Designing a nanobody against fish ASC

The target is ASC (apoptosis-associated speck-like protein containing a CARD), an inflammasome adaptor, here from the herring-like fishes, Clupeoidei. The sequence may cover just one domain.

Target sequence: MAVNSLDLLFRTLDDLESEDLKRFRTYLFDSEGNMEGFEPIPKGKLEDSDATDVASKMKEAYGGEGSVKMTLTILRKMNLNNLADKLERDAAESGKREGETVTHSTHAHV

Starting nanobody, 113 residues: DVQLQASGGGSVQAGGSLRLSCVASQNILDEALLGWYRQVPGSQRERVALISPVTLRYAGSVEGRFTISRDNAKNSIYLQMNNLKPEDSAVYYCRATLDRGYWGQGTQVTVSS

In silico complex, binder last:
């Protein structure tokens, strides 16, 4: 299953409750959440943005890999470690392309 | 530039069905996050449904009634809208999200009581 960075970002951000998405957007425009070399996204660009808009704007600003790294950083600062762990797993799966589909009785029928 | 052409809108009575189509000018369905949004005048656009090869999401207000689908061979996505209600009346837009967002022109859906 090939999952691009935009899809990974969207799925992660869409799982946030609206209060958490609001906090996430604050980290994006506030300099305290910055990683080295990543500039904040202006607040005006993030106003009323939903998960799709935020994902697109992050990809535009930071590129695919940068967006995933920035999202992980923010989620861990927000203490949303379960979501951060899931994003890390999903990103690793995307890079590997799955050999390990037989863990459950999925349809493996492959 | 990606161009999106939406069609299939129209007027129906409450309880009716419509199917919207959106065709993209380029082969983007495997790369893009694609979806349908709707807007009533004076309001912000609201997301209705999104699809990618691995993602499928619906707004809570349409879940169970609307189905988004894709057809890579035709560079198209669709929105099957069943059990329509007056509150579903809006202009429906398709959107493709890649490096930026690309919007179709929209197609009007009007649901009468």
């Amino acid at each position: 299953m090939a999952v691009n960075s935009l899809d990974l970002l969207f799925r992660t951000l869409d799982d946030l409750e609206s209060e958490d998405l609001k906090r996430f957007r604050t980290y994006l425009f506030d300099s305290e959440g910055n990683m080295e070399g990543f500039e904040p996204i202006p607040k005006g660009k993030l106003e009323d943005s939903d998960a799709t808009d935020v994902a697109s704007k992050m990809k535009e600003a930071y590129g695919g890999e940068g967006s995933v790294k920035m999202t992980l950083t923010i989620l861990r600062k927000m203490n949303l470690n379960n979501l951060a762990d899931k994003l890390e797993r999903d990103a690793a799966e995307s890079g590997k392309r799955e050999g390990e589909t037989v863990t459950h009785s999925t349809h493996a029928h492959v | 530039d990606v161009q999106l052409q939406a069609s299939g809108g129209g007027s129906v009575q409450a309880g009716g069905s419509l199917r919207l189509s959106c065709v993209a000018s380029q082969n983007i369905l495997d790369e893009a996050l694609l979806g349908w949004y709707r807007q009533v005048p004076g309001s912000q656009r609201e997301r209705v449904a999104l699809i990618s090869p691995v993602t499928l999401r619906y707004a809570g207000s349409v879940e169970g009634r609307f189905t988004i689908s894709r057809d890579n061979a035709k560079n198209s996505i669709y929105l099957q809208m069943n059990n329509l209600k007056p509150e579903d009346s809006a202009v429906y837009y398709c959107r493709a999200t890649l490096d930026r967002g690309y919007w179709g022109q929209g197609t009007q859906v009007t649901v009468s009581s």

The target's site is mostly helical, with hydrophobic Leu6 and Phe10 amid acidic residues such as Asp7, Asp14, Asp15 and Asp53. Numbering runs sequentially along each chain, without an antibody scheme.

Every structure and outcome here reflects how a prediction model sees the interface, and none was measured in a laboratory. Each mutant is made from and compared with the reference, meaning the best design so far. Substitutions are always in the nanobody.

1. Q: What does L33G do in CDR1?

A: It brings a large predicted loss. Leu33 rests against the target's Leu6 and Phe10, whereas the mutant has no reliable modelled position on the target. Glycine has no side chain to cover this hydrophobic patch, which probably explains the loss.

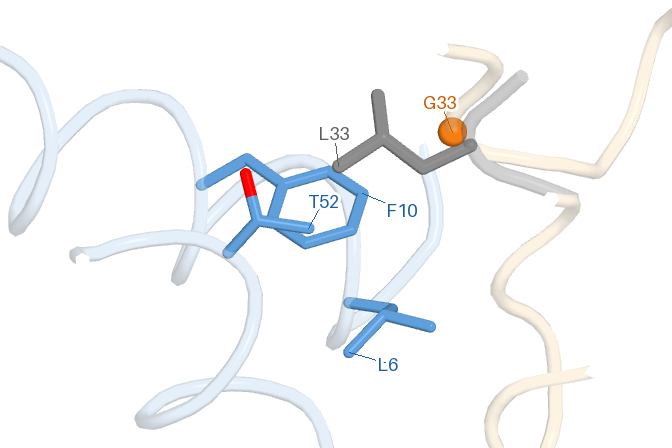
L33G near the target's Leu6, Phe10 and Thr52, with the old side chain gray, the new one orange and target residues blue. Here and below, any dashes link polar atoms that lie close in one sampled model; the text counts only contacts that most of the models share.

2. Q: How does the smaller hydrophobic side chain of L33V fare?

A: Computed binding goes down sharply, and the docking becomes uncertain. Valine is shorter than leucine and branches closer to the backbone, so it may not reach the target's Leu6 and Phe10.

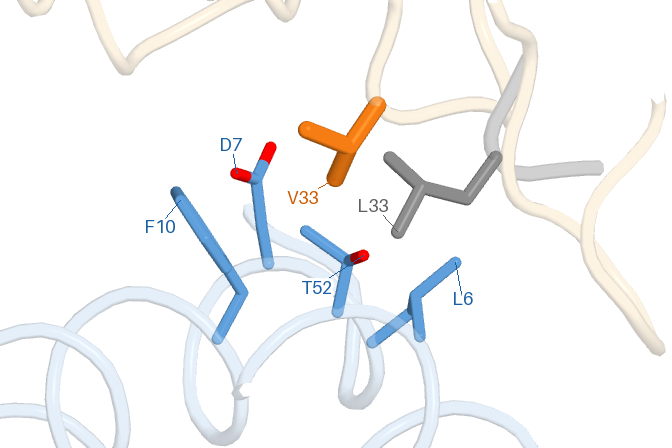
L33V beside the target's Leu6, Asp7, Phe10 and Thr52.

3. Q: What about a bigger side chain, L33W?

A: The modelled interface deteriorates badly, leaving no trustworthy pose. Tryptophan offers ample hydrophobic surface, but its rigid rings may not fit where leucine meets the target's Leu6 and Phe10. Shape appears to matter as well as hydrophobicity.

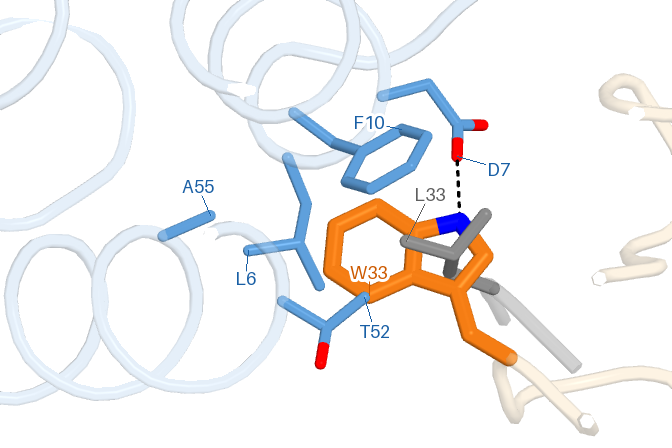
L33W with the target's Leu6, Asp7, Phe10, Thr52 and Ala55.

4. Q: What happens with S52H in CDR2?

A: The result is a predicted loss. Ser52 hydrogen-bonds to the target's Asp7, but the histidine mutant cannot be placed with confidence. A small hydroxyl suits a nearby carboxylate, and a ring may be too bulky there.

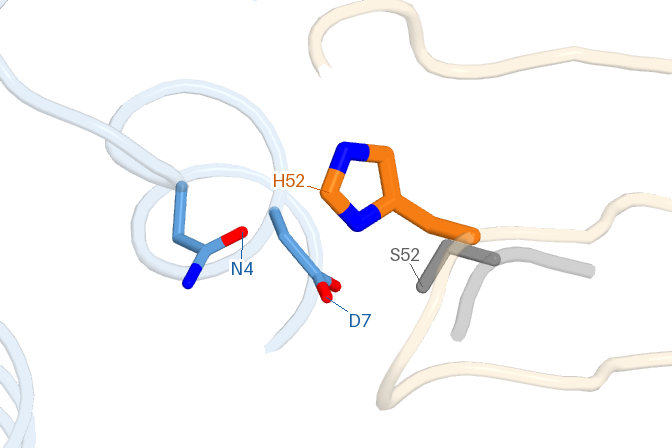
S52H near the target's Asn4 and Asp7.

5. Q: And S52N at the same position?

A: Computed binding falls steeply, with no dependable pose. Asparagine can donate hydrogen bonds but, like histidine, holds its donor farther out than serine does. The bond to the target's Asp7 probably needs serine's short reach.

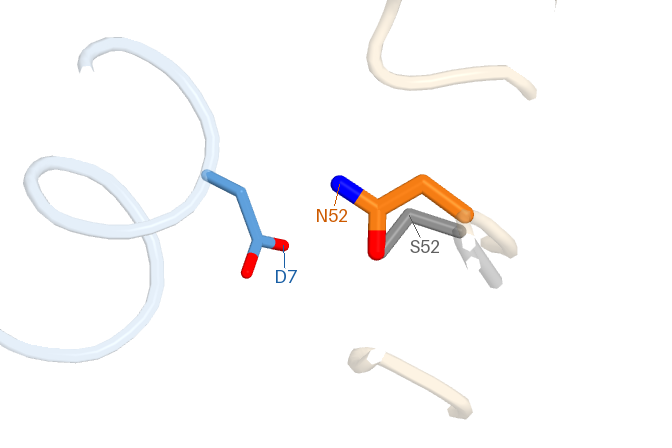
S52N next to the target's Asp7.

6. Q: How does L33T compare with the reference?

A: It gives a large predicted loss, and the binder's placement is unclear. Threonine is short like valine and also polar, so it seems a poor substitute for leucine against the target's Leu6 and Phe10. The starting design is still the reference.

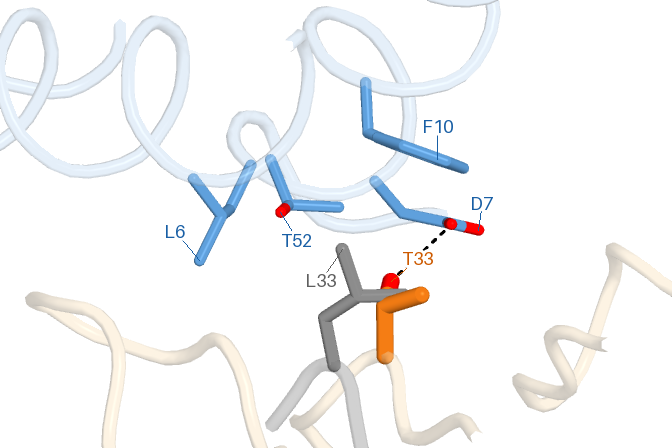
L33T alongside the target's Leu6, Asp7, Phe10 and Thr52.

7. Q: What comes of removing a methyl group with T55S in CDR2?

A: The modelled interface improves, and this mutant becomes the reference. Like threonine, serine hydrogen-bonds to the target's Asp7 and lies against Phe10. Elsewhere, the binder's Arg95 gains a hydrogen bond to the target's Thr52, so the smaller residue may let the binder settle differently.

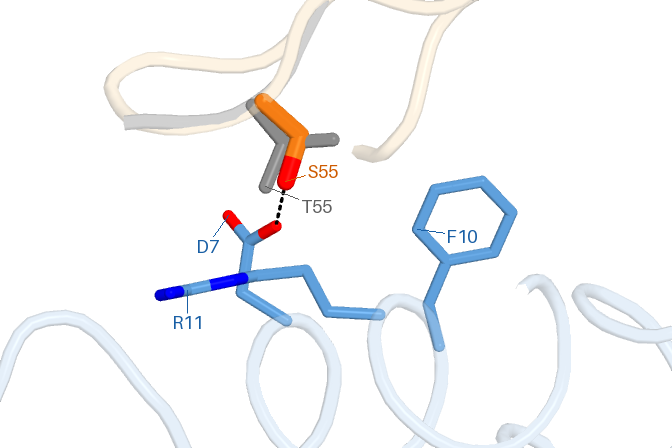
T55S with the target's Asp7, Phe10 and Arg11.

8. Q: What does adding a side chain with G101S do in CDR3?

A: Computed binding goes up, and the substitution is kept. Gly101 has no consistent target contact, while serine brushes the target's Asp53 and Ser56. The bond from the binder's Arg95 to the target's Thr52 disappears. These contacts hardly explain the gain, though serine may steady the loop.

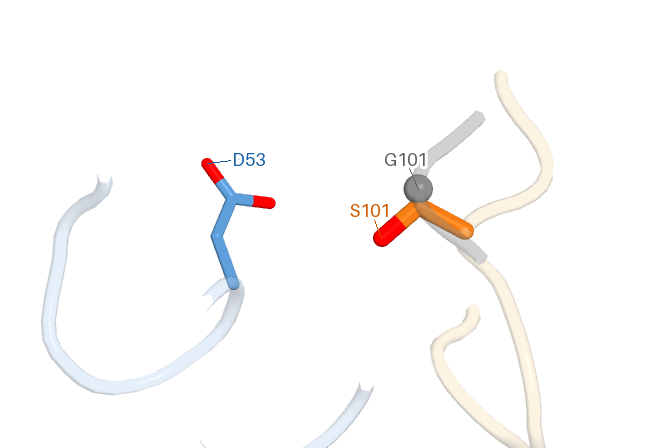
G101S near the target's Asp53.

9. Q: How does T97V, swapping a hydroxyl for a methyl, affect CDR3?

A: A predicted loss follows. Thr97 sits against the target's Thr52 and Ser56, while valine keeps Ser56 but trades Thr52 for Leu6. Threonine's hydroxyl may suit those polar neighbours better than an entirely hydrophobic side chain.

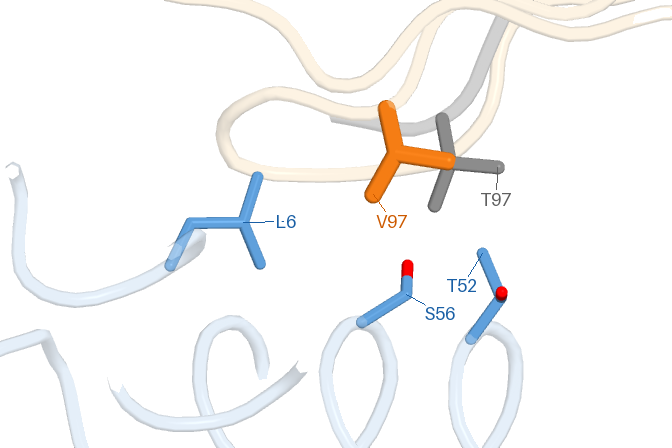
T97V among the target's Leu6, Thr52 and Ser56.

10. Q: What is the effect of lengthening a CDR2 side chain with V54I?

A: It yields a predicted gain and is carried forward. In the reference, Val54 contacts the target's Asp7 and Arg11. Isoleucine instead nestles against Val3, Asp7 and Leu8 and adds a backbone hydrogen bond to Asp7. Its extra carbon plausibly helps it reach those hydrophobic side chains.

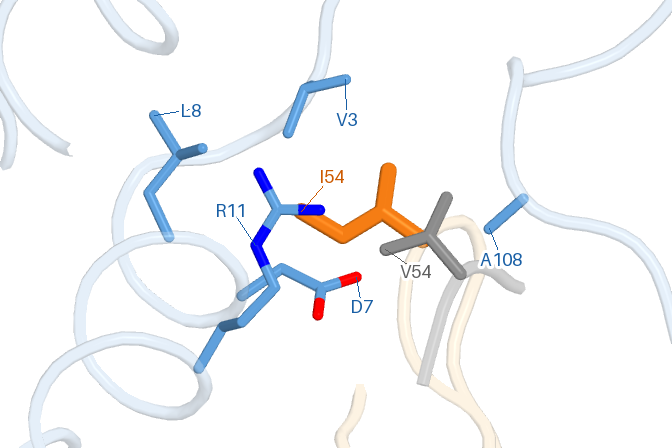
V54I with the target's Val3, Asp7, Leu8, Arg11 and Ala108.

11. Q: What about P53V, next door in CDR2?

A: Computed binding is essentially unchanged, so the reference stays. Pro53 only grazes the target's Asp7. Valine, which has the backbone NH that proline lacks, forms a backbone hydrogen bond to Asp7, yet with no evident net benefit.

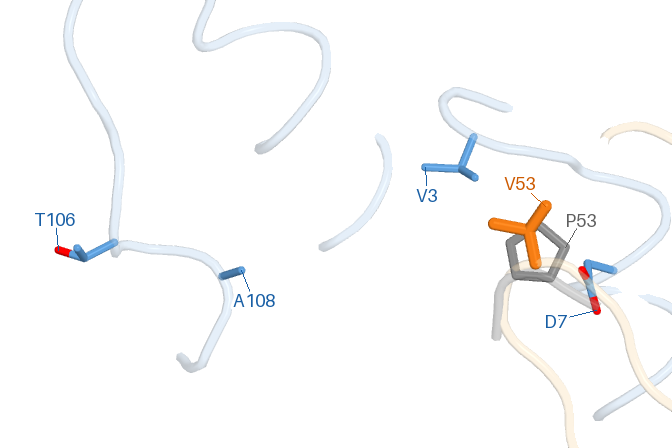
P53V near the target's Val3, Asp7, Thr106 and Ala108.

12. Q: How does P53H fare at that position?

A: The modelled interface improves, making this the new reference. Histidine lightly touches the target's Val3 as well as Asp7, which proline already grazed. Meanwhile, the binder's Arg47 leaves the target's Phe10, and its Ile54 and Ser55 lose their hydrogen bonds to Asp7. The contacts do not explain this gain, and since valine was neutral, removing proline alone seems insufficient.

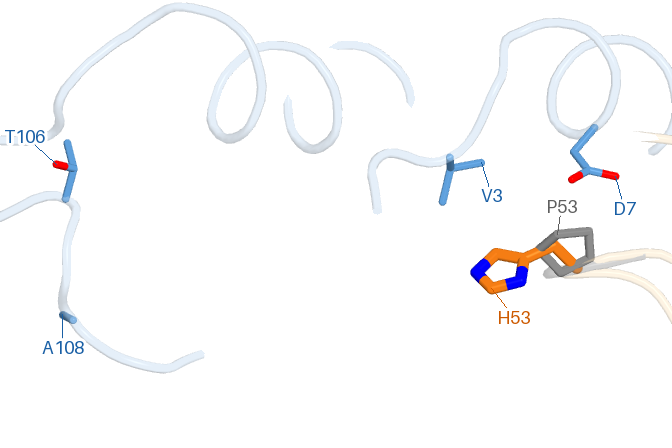
P53H near the target's Val3, Asp7, Thr106 and Ala108.

13. Q: What happens when L33D puts a charge in CDR1?

A: Computed binding drops heavily, and no credible pose emerges. Leu33 in this reference touches the target's Leu6, Asp7, Phe10 and Thr52. Aspartate would bring negative charge onto a hydrophobic patch beside Asp7 and, like the other replacements, probably cannot reproduce leucine's fit.

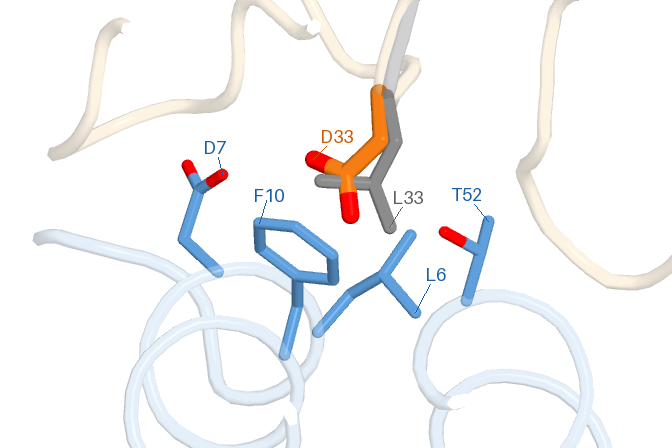
L33D laid onto the reference's pose, with the target's Leu6, Asp7, Phe10 and Thr52.

14. Q: What does R95S do in CDR3?

A: The predicted loss is large. Arg95 forms salt bridges with the target's Asp50 and Asp53 and leans on Thr52, whereas serine makes no lasting contact. The binder's Ser101 also loses the hydrogen bond it now makes to Asp53. The binder's Arg47 and Arg57 gain contact with the target's Phe10, and Arg47 bonds to Thr52, but this apparently cannot replace the charge pairing.

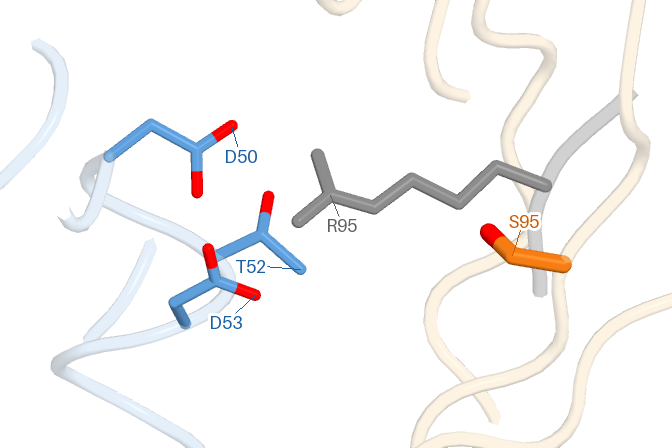
R95S facing the target's Asp50, Thr52 and Asp53.

15. Q: How does shortening a CDR2 side chain with L50V turn out?

A: The modelled interface deteriorates. Both leucine and valine touch the target's Phe10, but the binder's Leu33 loses contact with the target's Asp7. The shorter side chain may loosen the hydrophobic cluster around Phe10.

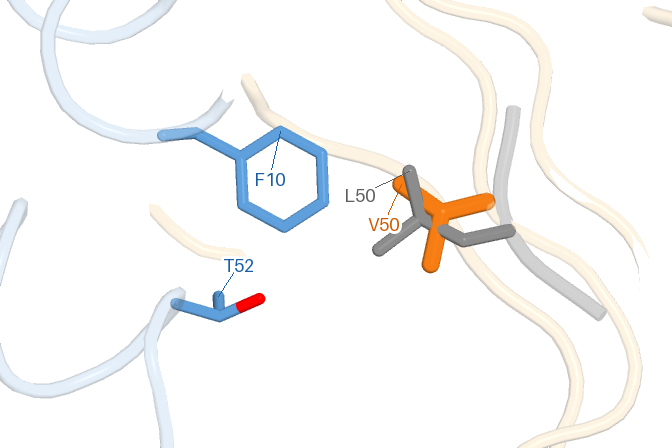
L50V beside the target's Phe10 and Thr52.

16. Q: What follows from R100S in CDR3?

A: Computed binding goes down. Arg100 makes a backbone hydrogen bond with the target's Ser56, which serine merely skims. Arginine may help hold the loop in position, and its charge may suit the acidic surface.

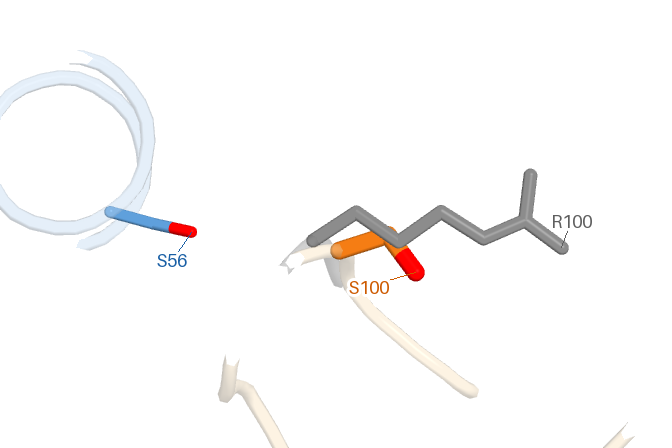
R100S near the target's Ser56.

The best design overall is mutant 12, which carries T55S, G101S, V54I and P53H. It shows a large predicted gain over the start, and its interface is modelled with confidence.

Final sequence: DVQLQASGGGSVQAGGSLRLSCVASQNILDEALLGWYRQVPGSQRERVALISHISLRYAGSVEGRFTISRDNAKNSIYLQMNNLKPEDSAVYYCRATLDRSYWGQGTQVTVSS

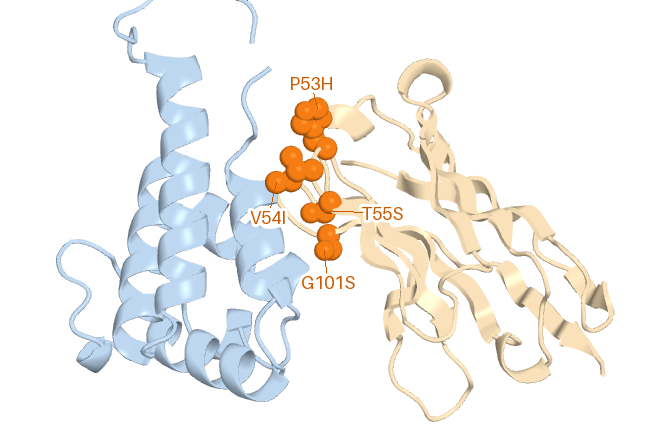
The whole final complex, with the target pale blue, the binder pale orange and side chains that differ from the start as orange spheres.

For this target, the predictions favor a closely fitted hydrophobic centre with positive charge around it. The binder's Leu33 and Leu50 cover the target's Phe10, with Leu33 also meeting Leu6, while Ile54 reaches Val3 and Leu8. Ser52 supplies a short hydrogen-bond donor for the target's Asp7. Arg95 pairs with the target's Asp50 and Asp53, and the untested Arg47 and Arg57 pair with Asp14, Arg57 also with Asp15.

The predictions also favor serine at binder positions 55 and 101, threonine at 97, arginine at 100 and, for unclear reasons, histidine at 53. They argue against smaller, bulkier or polar replacements for Leu33, enlarging Ser52, shortening Leu50, making position 97 hydrophobic, or trimming Arg95 or Arg100 to serine.